# Reading an Antibody Interface, Mutation by Mutation

A tryptophan sits in a loop of the target, a DUF4352 domain-containing protein from Nocardioides. Its broad, nonpolar ring offers a binder a large surface to pack on, while the acidic residues nearby invite positive charge. The binder is an antibody Fv, with chains VH and VL. All structures and binding changes here come from a computational model that scores predicted interfaces; nothing has been measured.

Target sequence: MRVQVDPPEQFTPSSWIERRPGAPMRLRVSVRNGTEEEWNPSQLHLRLASGFAPTEQIFDYEQDVIARPEDRVPAGGSVSFYVGYWVPDAERLSLEVDPGRGYQTTVVATGRQ

Starting design: VH: EVQLQQSGAELVRPGASVKLSCTASGFTSRYQIIHWVKQRPEQGLEWIGRILIRFGKTEYDPSFQGKATITADTSSNTAYLELSSLTSEDTAVYYCTRKKQFEPPVMAYWGQGTSVTVSS VL: DIQMTQSPASLSASVGETVTITCRASGNINNKLAWYQQKQGKSPQLLVYNANNLADGVPSRFSGSGSGTQYSLKINSLQPEDFGSYYCQHYDPTKSWTFGGGTKLEVK

Predicted starting complex, target first:
């Protein structure tokens, strides 16, 4: 499994989203299934930390910000999606990506200077 | 390739109801938001409302409250527009639309339209 | 709610001319404005989003501009395929999904 995380970007949450402290940020995540078997993204877990602080996740389907992709990814296939969080400090971010089912967890350092 | 396929033309009597469908293909996301838009003959575009297919959550323009009912079937990725108590004012083409992934929520994809004719 | 006032309602022009269609919002819409083209008997098609970004495949003779409450669509060197109707739209999920009244562009 190979994971790519694009630099975070601020976005405007839709009217359905209750505002929380911090800046609304989304990150585009791409996962390539380099294994010989189909991957079920229902096992995917993501967690963003702002420095050492936890962040609250945003689900904003108007802005393509979701919990996880829902379609199974065939061997050799890829998927790309946004995840979103209320971020108190965008300078130092750490995204933990756990594809599940015994795959290794990837931690990606990202953020603004 | 993304397509929005709408149901066929309807000829209906005043006072009846009609239910139109819009099926999205080329994507498999259950987080789709489908908008419905009305266009009367020789007139402009009117937003009716929208539905988030996965959760059935709807929003309507106030002028269509009580006239229009939007529903969805998540398993078939289909949105429905039901129009009740039809009058000549309901004679129009009805479009479904949606945005492109990773782009602002503009109406990038349009169905072919469904013509509804209400005749006395 | 935001109201969109589009002008002119109709416009006659010849091939090769430059035309401008305007759209005024009742309040600041922060460039959350799209332009659509609709040819006779066809579905509308997206031309411009975010006030000044051309959608994929749209010819460069189209351009959008404006800010705040005042927005314009300009068509340079009008071509035969450009005749039809044009609509602006405010698209803000927090406020409204309002279309302008439309502009019918006819051959002179």
């Amino acid at each position: 499994m190979r994971v790519q995380v694009d630099p975070p970007e601020q976005f405007t949450p839709s009217s359905w989203i209750e505002r929380r402290p911090g800046a609304p940020m989304r990150l585009r995540v791409s996962v390539r299934n380099g294994t010989e078997e189909e991957w079920n993204p229902s096992q995917l877990h993501l967690r963003l930390a702002s420095g050492f602080a936890p962040t609250e996740q945003i689900f904003d389907y108007e802005q393509d910000v979701i919990a996880r992709p829902e379609d199974r990814v065939p061997a050799g296939g890829s998927v790309s999606f946004y995840v979103g969080y209320w971020v108190p400090d965008a300078e130092r971010l750490s995204l933990e990506v756990d594809p599940g089912r015994g795959y290794q967890t990837t931690v990606v350092a990202t953020g603004r200077q | 390739e993304v397509q929005l396929q709408q149901s066929g033309a309807e000829l209906v009597r005043p006072g009846a109801s009609v239910k139109l469908s819009c099926t999205a293909s080329g994507f498999t996301s259950r987080y789709q938001i489908i908008h419905w838009v009305k266009q009367r003959p020789e007139q402009g575009l009117e937003w009716i409302g929208r539905i988030l297919i996965r959760f059935g959550k709807t929003e309507y323009d106030p002028s269509f409250q009580g006239k229009a009912t939007i529903t969805a079937d998540t398993s078939s990725n289909t949105a429905y527009l039901e129009l009740s108590s039809l009058t000549s004012e309901d004679t129009a083409v009805y479009y479904c639309t949606r945005k492109k992934q990773f782009e602002p929520p503009v109406m990038a994809y349009w169905g072919q339209g469904t013509s509804v004719t209400v005749s006395s | 709610d935001i109201q969109m006032t589009q002008s002119p309602a109709s416009l006659s022009a010849s091939v090769g001319e430059t035309v401008t269609i305007t759209c005024r919002a009742s309040g600041n819409i922060n460039n959350k404005l799209a332009w659509y083209q609709q040819k006779q008997g066809k579905s509308p098609q997206l031309l411009v989003y975010n006030a000044n970004n051309l959608a994929d495949g749209v010819p460069s003779r189209f351009s959008g501009s404006g800010s705040g409450t005042q927005y314009s669509l300009k068509i340079n060197s009008l071509q035969p395929e450009d005749f039809g109707s044009y609509y602006c739209q405010h698209y803000d999920p927090t406020k409204s999904w309002t279309f302008g009244g439309g502009t019918k562009l006819e051959v002179k």

Numbering runs sequentially along each chain. The tryptophan is target Trp16. In the starting model, VH Arg50, Leu52 and Lys57 pack on it. VH Arg50 also forms a salt bridge with target Glu62, VH Arg30 and Arg54 pair with target Glu70, and VH Lys99 pairs with target Asp64. VH Phe102 covers target Arg28, Ser80, Phe81 and Tyr82. VL Pro93 makes a backbone hydrogen bond to target Ser15.

## 1. VH Arg30Lys, VH Leu52Ile, VL Pro93Leu

The way I see it, the combination of VH Arg30Lys, VH Leu52Ile and VL Pro93Leu is a predicted non-event for binding, and the starting design remains the parent. In CDR-H1, Arg30 packs on target Glu70 and forms a salt bridge with it; Lys30 only grazes it. In CDR-H2, Leu52 packs on target Trp16 and Tyr61, whereas Ile52 makes slight contact with Tyr61 alone. In CDR-L3, Leu93 trades target Ser14 and Glu62 for Thr12 and keeps the hydrogen bond to Ser15. VH Arg54 now packs on Glu70, and its positive charge may compensate for the weaker Lys30.

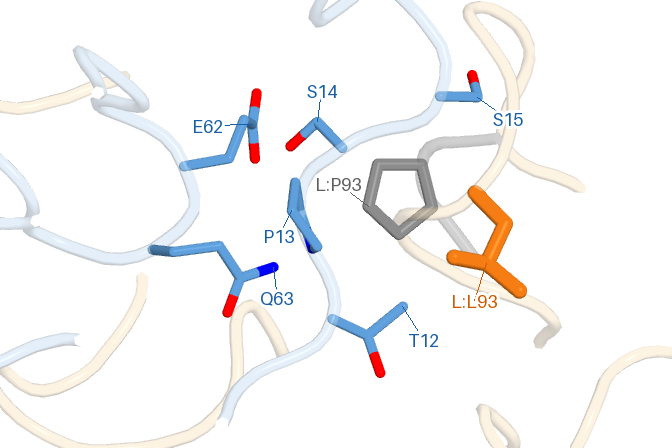
Close-up of VL Pro93Leu, with the old side chain in gray, the new one in orange and target residues, including Ser14, Ser15 and Glu62, in blue. Here and below, any dashes link polar atoms that lie close in one sampled model; the text follows the consensus of the predictions, so the two can differ.

## 2. VH Gln101Thr, VH Phe102Met, VH Pro105Leu, VL Thr94Ser

In silico, VH Gln101Thr, Phe102Met and Pro105Leu with VL Thr94Ser should raise affinity for the target, and this mutant becomes the parent. In CDR-H3, Met102 keeps all of Phe102's contacts, including the backbone hydrogen bond to target Asp64, and adds packing on Asp64. Leu105 packs on target Gln63 as well as Glu62, which Pro105 already touched. Thr101 and VL Ser94 make only light contacts. Elsewhere, VH Glu59 gains a hydrogen bond to target Ser15. The larger nonpolar side chain of Leu105 may help, but the four mutations cannot be separated.

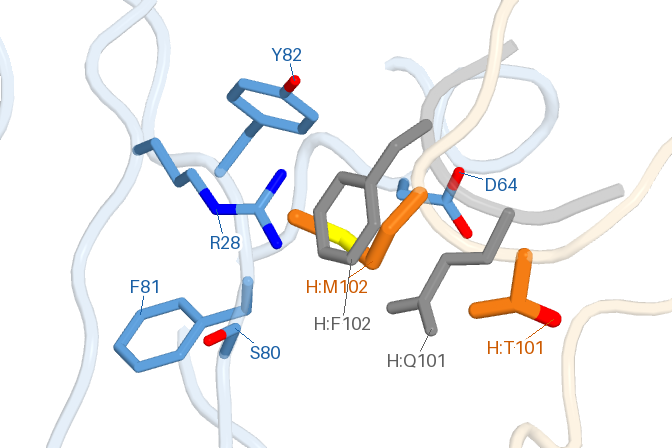
Close-up of VH Phe102Met and Gln101Thr beside target Arg28, Asp64, Ser80, Phe81 and Tyr82.

## 3. VH Arg54Thr, VH Thr101Lys, VL Pro93Asn

Flag on VH Arg54Thr, VH Thr101Lys and VL Pro93Asn: possible affinity loss, by prediction, so the parent stays. Arg54 has only a light contact with target Glu70, and Thr54 has none. Lys101 touches target Asp64 as lightly as Thr101 does. VL Asn93 looks better on paper: it keeps Ser14 and the backbone hydrogen bond with Ser15, and adds hydrogen bonds to target Glu62 and Gln63. Yet VH Arg30 stops packing on Glu70, and VH Tyr31 on Ile66. That loosening around CDR-H1 may outweigh the new polar contacts.

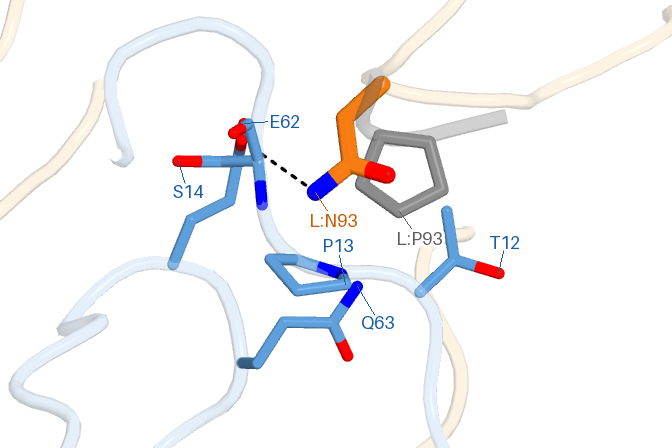
Close-up of VL Pro93Asn beside target Ser14, Glu62 and Gln63.

## 4. VH Arg50Gly, VH Arg54Ile, VH Phe55Ser

The way I see it, combining VH Arg50Gly, Arg54Ile and Phe55Ser is a predicted loss for binding, and the parent is retained. All three lie in CDR-H2. Arg50 hydrogen-bonds to target Ser15, packs on Trp16 and forms a salt bridge with Glu62; Gly50 merely brushes Trp16. Phe55 packs on target Tyr61, while Ser55 barely reaches Trp16. Ile54 makes no steady contact. The pose shifts, and VH Tyr31 moves from target Ile66 and Glu70 to Phe59. Glycine has no charged side chain to answer Glu62, a likely part of the cost.

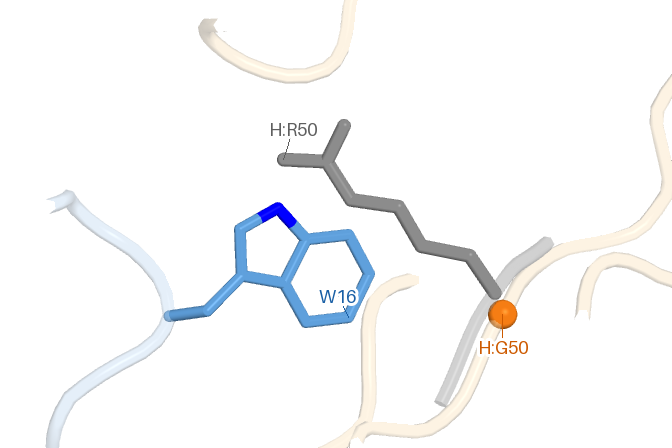
Close-up of VH Arg50Gly near target Trp16, with the old binder laid onto the new pose.

## 5. VH Lys57Tyr, VH Thr58Phe, VL Asp92Gln

In silico, VH Lys57Tyr and Thr58Phe with VL Asp92Gln should lower affinity for the target by a wide margin, and the parent is unchanged. In the parent, VH Lys57 packs on target Trp16, Thr58 touches the same ring lightly, and VL Asp92 skims target Thr12. The mutant gives no trustworthy pose, so its new contacts cannot be read. Two bulky aromatic side chains may crowd the area around Trp16, but the model cannot confirm this.

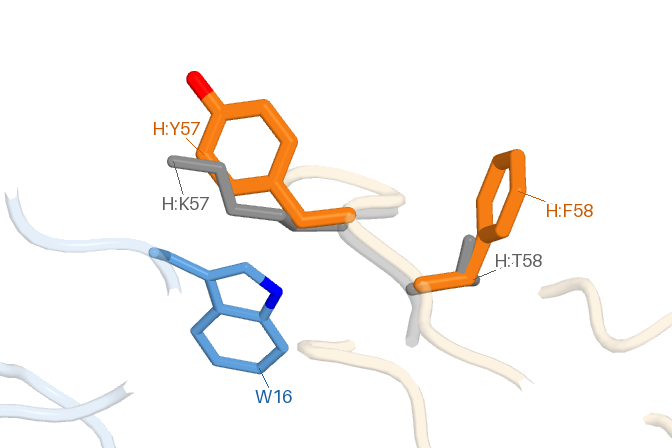
Close-up of VH Lys57Tyr and Thr58Phe near target Trp16, with the variant laid onto the earlier design's pose.

## 6. VH Glu103Gln, VH Val106Ala, VH Met107Phe

Flag on VH Glu103Gln, Val106Ala and Met107Phe: possible affinity gain, by prediction, and this mutant becomes the parent. All three are in CDR-H3, but Ala106 and Phe107, like the residues they replace, make no steady target contact. Gln103 keeps Glu103's slight touch on target Asp64. Elsewhere, VH Ile33 adds packing on target Tyr61 and VH His35 a hydrogen bond to Glu62, while Tyr31 loses Ile66 and Leu105 loses Gln63. Removing a negative charge near Asp64 may help, though the contacts do not settle the matter.

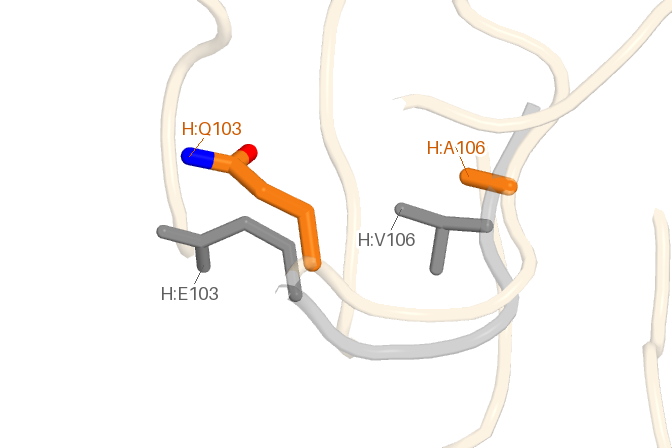
Close-up of VH Glu103Gln and Val106Ala, with no target residue close enough to be drawn.

## 7. VH Met102Glu, VH Gln103Asn, VL Pro93Tyr

The way I see it, joining VH Met102Glu and Gln103Asn to VL Pro93Tyr is a large predicted loss for binding, and the parent holds. Met102 packs on target Arg28, Asp64, Ser80, Phe81 and Tyr82. VL Pro93 packs on target Ser14 and shares a backbone hydrogen bond with Ser15. No reliable pose emerges for the mutant. Glu102 would bring negative charge to a patch that includes Asp64 and two aromatic rings, a plausible source of trouble.

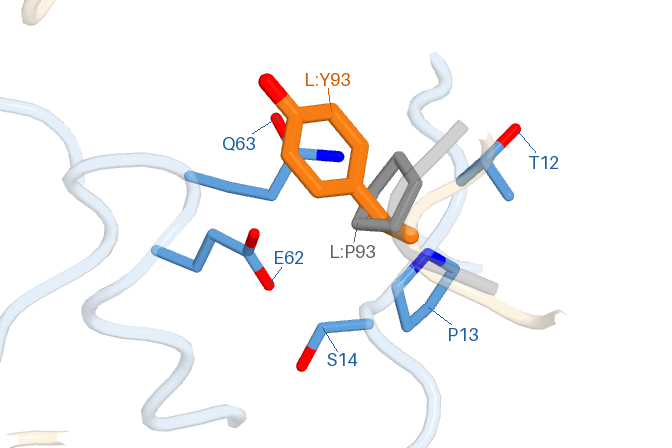
Close-up of VL Pro93Tyr beside target Thr12, Pro13, Ser14, Glu62 and Gln63.

## 8. VH Ser29Gln, VH Ile33Pro, VH Arg50Asn, VH Glu59Asp

In silico, VH Ser29Gln, Ile33Pro, Arg50Asn and Glu59Asp should lower affinity for the target sharply, and the parent stays. Asn50 and Asp59 make no steady contact, which forfeits Arg50's salt bridge with target Glu62 and both residues' hydrogen bonds to Ser15. Pro33 keeps target Tyr61 but loses Trp16 and Glu62. Gln29 swaps a hydrogen bond to Glu70 for light touches. The pose shifts, and VH Arg98 takes over the salt bridge with Glu70 that Arg30 gives up. Neutral Asn50 cannot replace Arg50's charge, which probably contributes.

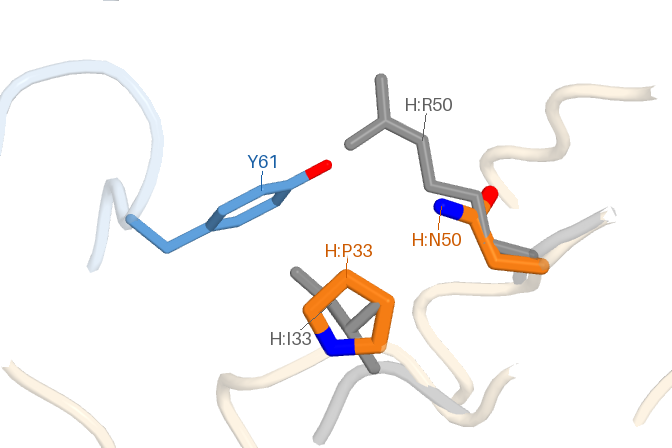
Close-up of VH Ile33Pro and Arg50Asn near target Tyr61, with the old binder laid onto the new pose.

## 9. VH Tyr31Ile, VH Lys57Arg, VH Glu59Arg, VL Pro93Glu

Flag on VH Tyr31Ile, Lys57Arg and Glu59Arg with VL Pro93Glu: possible affinity loss, predicted to be large, so the parent is kept. In the parent, Tyr31 packs on target Tyr61 and Glu70, Lys57 and Glu59 pack on Trp16, and Glu59 also hydrogen-bonds to Ser15. VL Pro93 packs on Ser14. The mutant has no dependable pose. Losing Tyr31's aromatic ring next to Tyr61 may matter, but four mutations arrive together.

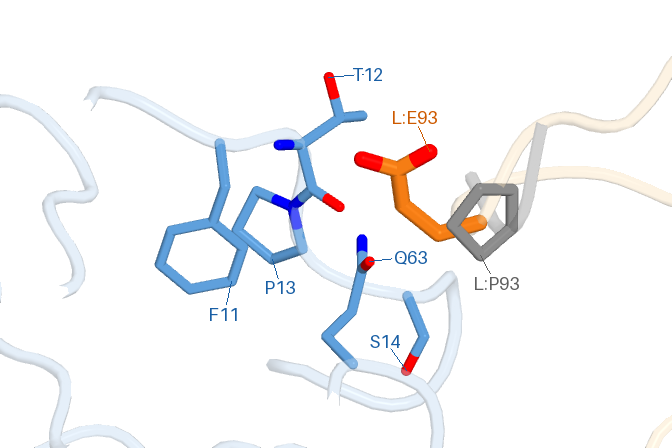
Close-up of VL Pro93Glu beside target Phe11, Thr12, Pro13, Ser14 and Gln63, with the variant laid onto the earlier design's pose.

## 10. VH Ser29Arg, VH Arg50Val, VH Glu59Val

The way I see it, the set VH Ser29Arg, Arg50Val and Glu59Val is a predicted loss for binding, and the parent remains. Arg29 exchanges a hydrogen bond to target Glu70 for a salt bridge with Asp64. Val50 only skims Trp16, and Val59 still packs there but gives up its hydrogen bond to Ser15. VH Arg30 also loses its salt bridge with Glu70. VL Tyr91 gains a hydrogen bond to Glu62, but nonpolar Val50 cannot pair with that acid, a likely weakness.

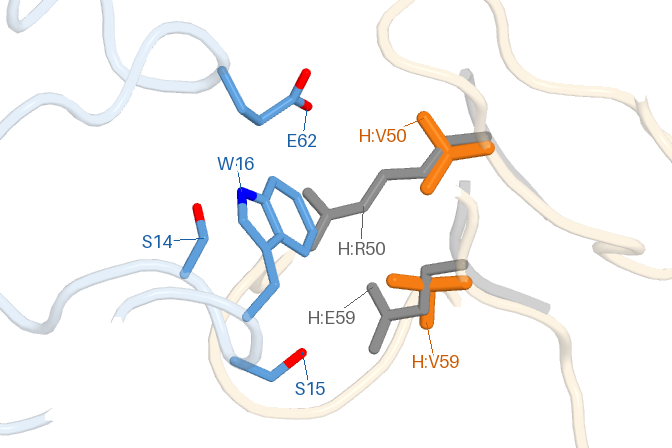
Close-up of VH Arg50Val and Glu59Val beside target Ser14, Ser15, Trp16 and Glu62.

## 11. VH Arg30Ser, VH Tyr31Arg, VH Leu52Phe, VL Asp92Glu

In silico, VH Arg30Ser, Tyr31Arg and Leu52Phe with VL Asp92Glu should lower affinity for the target substantially, and the parent persists. Ser30 retains a backbone hydrogen bond to target Glu70 and adds another hydrogen bond, but loses Arg30's packing and salt bridge. Arg31 supplies a salt bridge to Glu70 and still packs on Tyr61. Phe52 keeps Trp16 and Tyr61, and VL Glu92 still grazes Thr12. With so much preserved, the contacts do not explain so large a drop.

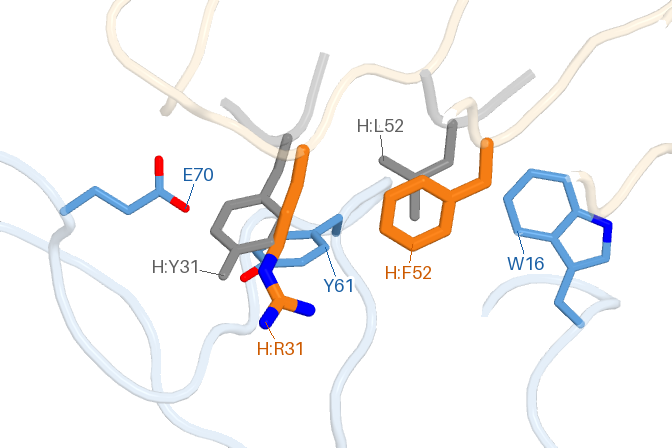
Close-up of VH Tyr31Arg and Leu52Phe beside target Trp16, Tyr61 and Glu70.

## 12. VH Tyr31Asp, VH Leu52Met, VH Met102Phe, VL Ser94Arg

Flag on VH Tyr31Asp, Leu52Met and Met102Phe with VL Ser94Arg: possible affinity loss, again predicted to be large, and the parent stands. Asp31 still packs on target Tyr61 but sits close to Glu70, which carries the same charge. Met52 matches Leu52's contacts. Phe102 loses only the packing on Asp64. VL Arg94 packs on Thr12 and hydrogen-bonds to the backbone of Pro13. VH Arg30 no longer packs on Glu70, though Arg54 gains a salt bridge there. Repulsion between Asp31 and Glu70 is a reasonable suspect.

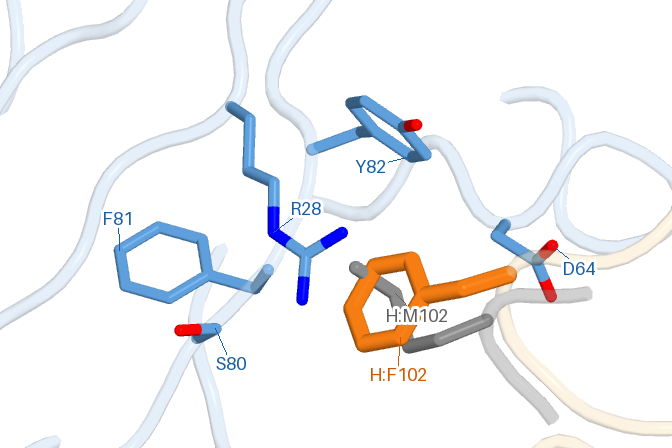
Close-up of VH Met102Phe beside target Arg28, Asp64, Ser80, Phe81 and Tyr82.

## 13. VH Thr28Glu, VH Ile33Thr, VH Arg54Leu

The way I see it, uniting VH Thr28Glu, Ile33Thr and Arg54Leu is a predicted gain for binding, and this mutant becomes the parent. Thr33 gives up Ile33's packing on target Trp16 and Tyr61 but still packs on Glu62 and gains a hydrogen bond to it. Glu28 and Leu54 make no steady contact. Elsewhere, VH Tyr31 again packs on Ile66, and Leu105 on Gln63, while His35 loses its hydrogen bond to Glu62. Polar Thr33 may suit Glu62 better than nonpolar Ile33, although the other two mutations could contribute.

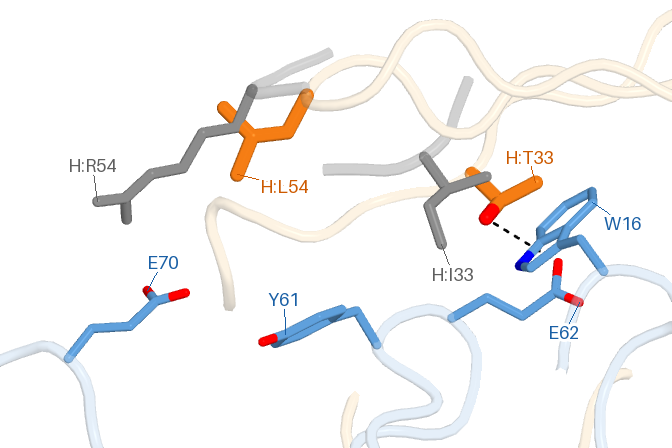
Close-up of VH Ile33Thr and Arg54Leu beside target Trp16, Tyr61, Glu62 and Glu70.

## 14. VH Arg50Lys, VH Thr58Arg, VH Leu105Glu, VL Ser94Arg

In silico, VH Arg50Lys, Thr58Arg and Leu105Glu with VL Ser94Arg should lower affinity for the target heavily, and the parent is untouched. Lys50 keeps the salt bridge with target Glu62 and the packing on Trp16 but loses the hydrogen bond to Ser15. Arg58 only brushes Trp16. Glu105 hydrogen-bonds to Gln63 but no longer packs on Glu62. VL Arg94 hydrogen-bonds to the backbone of Pro13, yet lies near target Arg19; this meeting of like charges may hurt. VL Pro93 also loses its backbone hydrogen bond with Ser15.

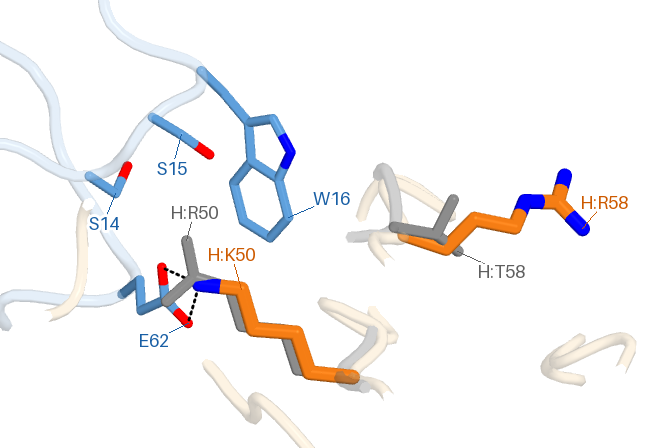
Close-up of VH Arg50Lys and Thr58Arg beside target Ser14, Ser15, Trp16 and Glu62.

## 15. VH Arg50Ile, VH Leu52Met, VH Glu59His, VL Pro93Thr

Flag on VH Arg50Ile, Leu52Met and Glu59His with VL Pro93Thr: possible affinity loss, predicted to be large, and the parent is not replaced. Ile50 packs on target Trp16 and Glu62 but loses the salt bridge and the hydrogen bond to Ser15. Met52 moves from Trp16 to Tyr61. His59 packs on Trp16 without Glu59's hydrogen bond to Ser15. VL Thr93 keeps its backbone hydrogen bonding with Ser15 and adds a hydrogen bond to Gln63. Uncharged Ile50 leaves Glu62 without its partner, which may be costly.

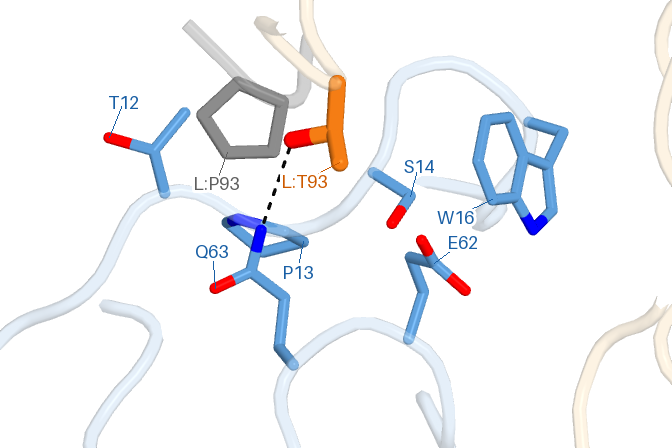
Close-up of VL Pro93Thr beside target Thr12, Ser14, Trp16, Glu62 and Gln63.

## The Best Design

The overall best is the mutant carrying VH Thr28Glu, Ile33Thr and Arg54Leu on top of the two earlier sets of gains. It is predicted to bind far better than the starting design, through a confidently modelled interface.

Final design: VH: EVQLQQSGAELVRPGASVKLSCTASGFESRYQTIHWVKQRPEQGLEWIGRILILFGKTEYDPSFQGKATITADTSSNTAYLELSSLTSEDTAVYYCTRKKTMQPLAFAYWGQGTSVTVSS VL: DIQMTQSPASLSASVGETVTITCRASGNINNKLAWYQQKQGKSPQLLVYNANNLADGVPSRFSGSGSGTQYSLKINSLQPEDFGSYYCQHYDPSKSWTFGGGTKLEVK

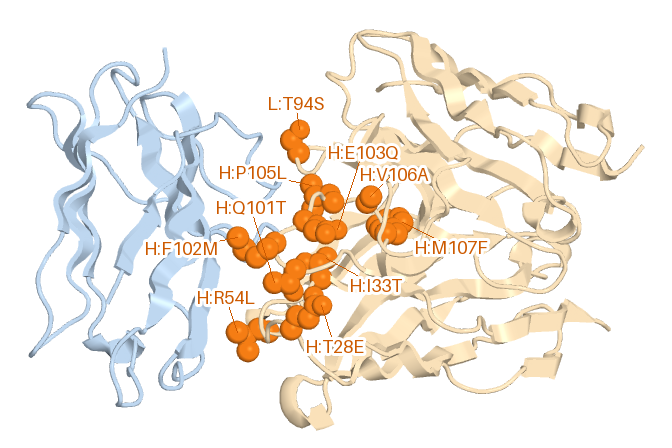
The whole final complex, with the target in pale blue, the binder in pale orange and the side chains that differ from the start as orange spheres.

## What This Target Wants from a Binder

The predictions favor a positively charged, hydrogen-bonding side chain at VH 50, between target Trp16, Ser15 and Glu62. Arginine fills that role; Gly, Asn, Val, Ile and even Lys all appear in weaker mutants, though never alone. They also favor aromatic Tyr at VH 31, against target Tyr61, since Ile, Arg and Asp all accompany large losses.

At VH 102, a nonpolar side chain suits the patch around target Phe81 and Tyr82. Met is present in the best design and Phe keeps most of its contacts, while Glu coincides with a lost pose. Leu at VH 105 and Thr at VH 33 serve target Glu62, and Glu at VH 59 reaches Ser15. VL Pro93 offers backbone hydrogen bonding with Ser15; Leu there seems tolerable, but Asn, Tyr, Glu and Thr all fall in weaker mutants. VH 54 looks permissive, because Leu there accompanies a gain even though Thr and Ile accompany losses.

The predictions advise against new negative charge facing target Glu62, Asp64 or Glu70, new positive charge near target Arg19, and bulky aromatics at VH 57 and 58. Because mutations always came in groups, each of these lessons is a lead to test singly, not a settled rule.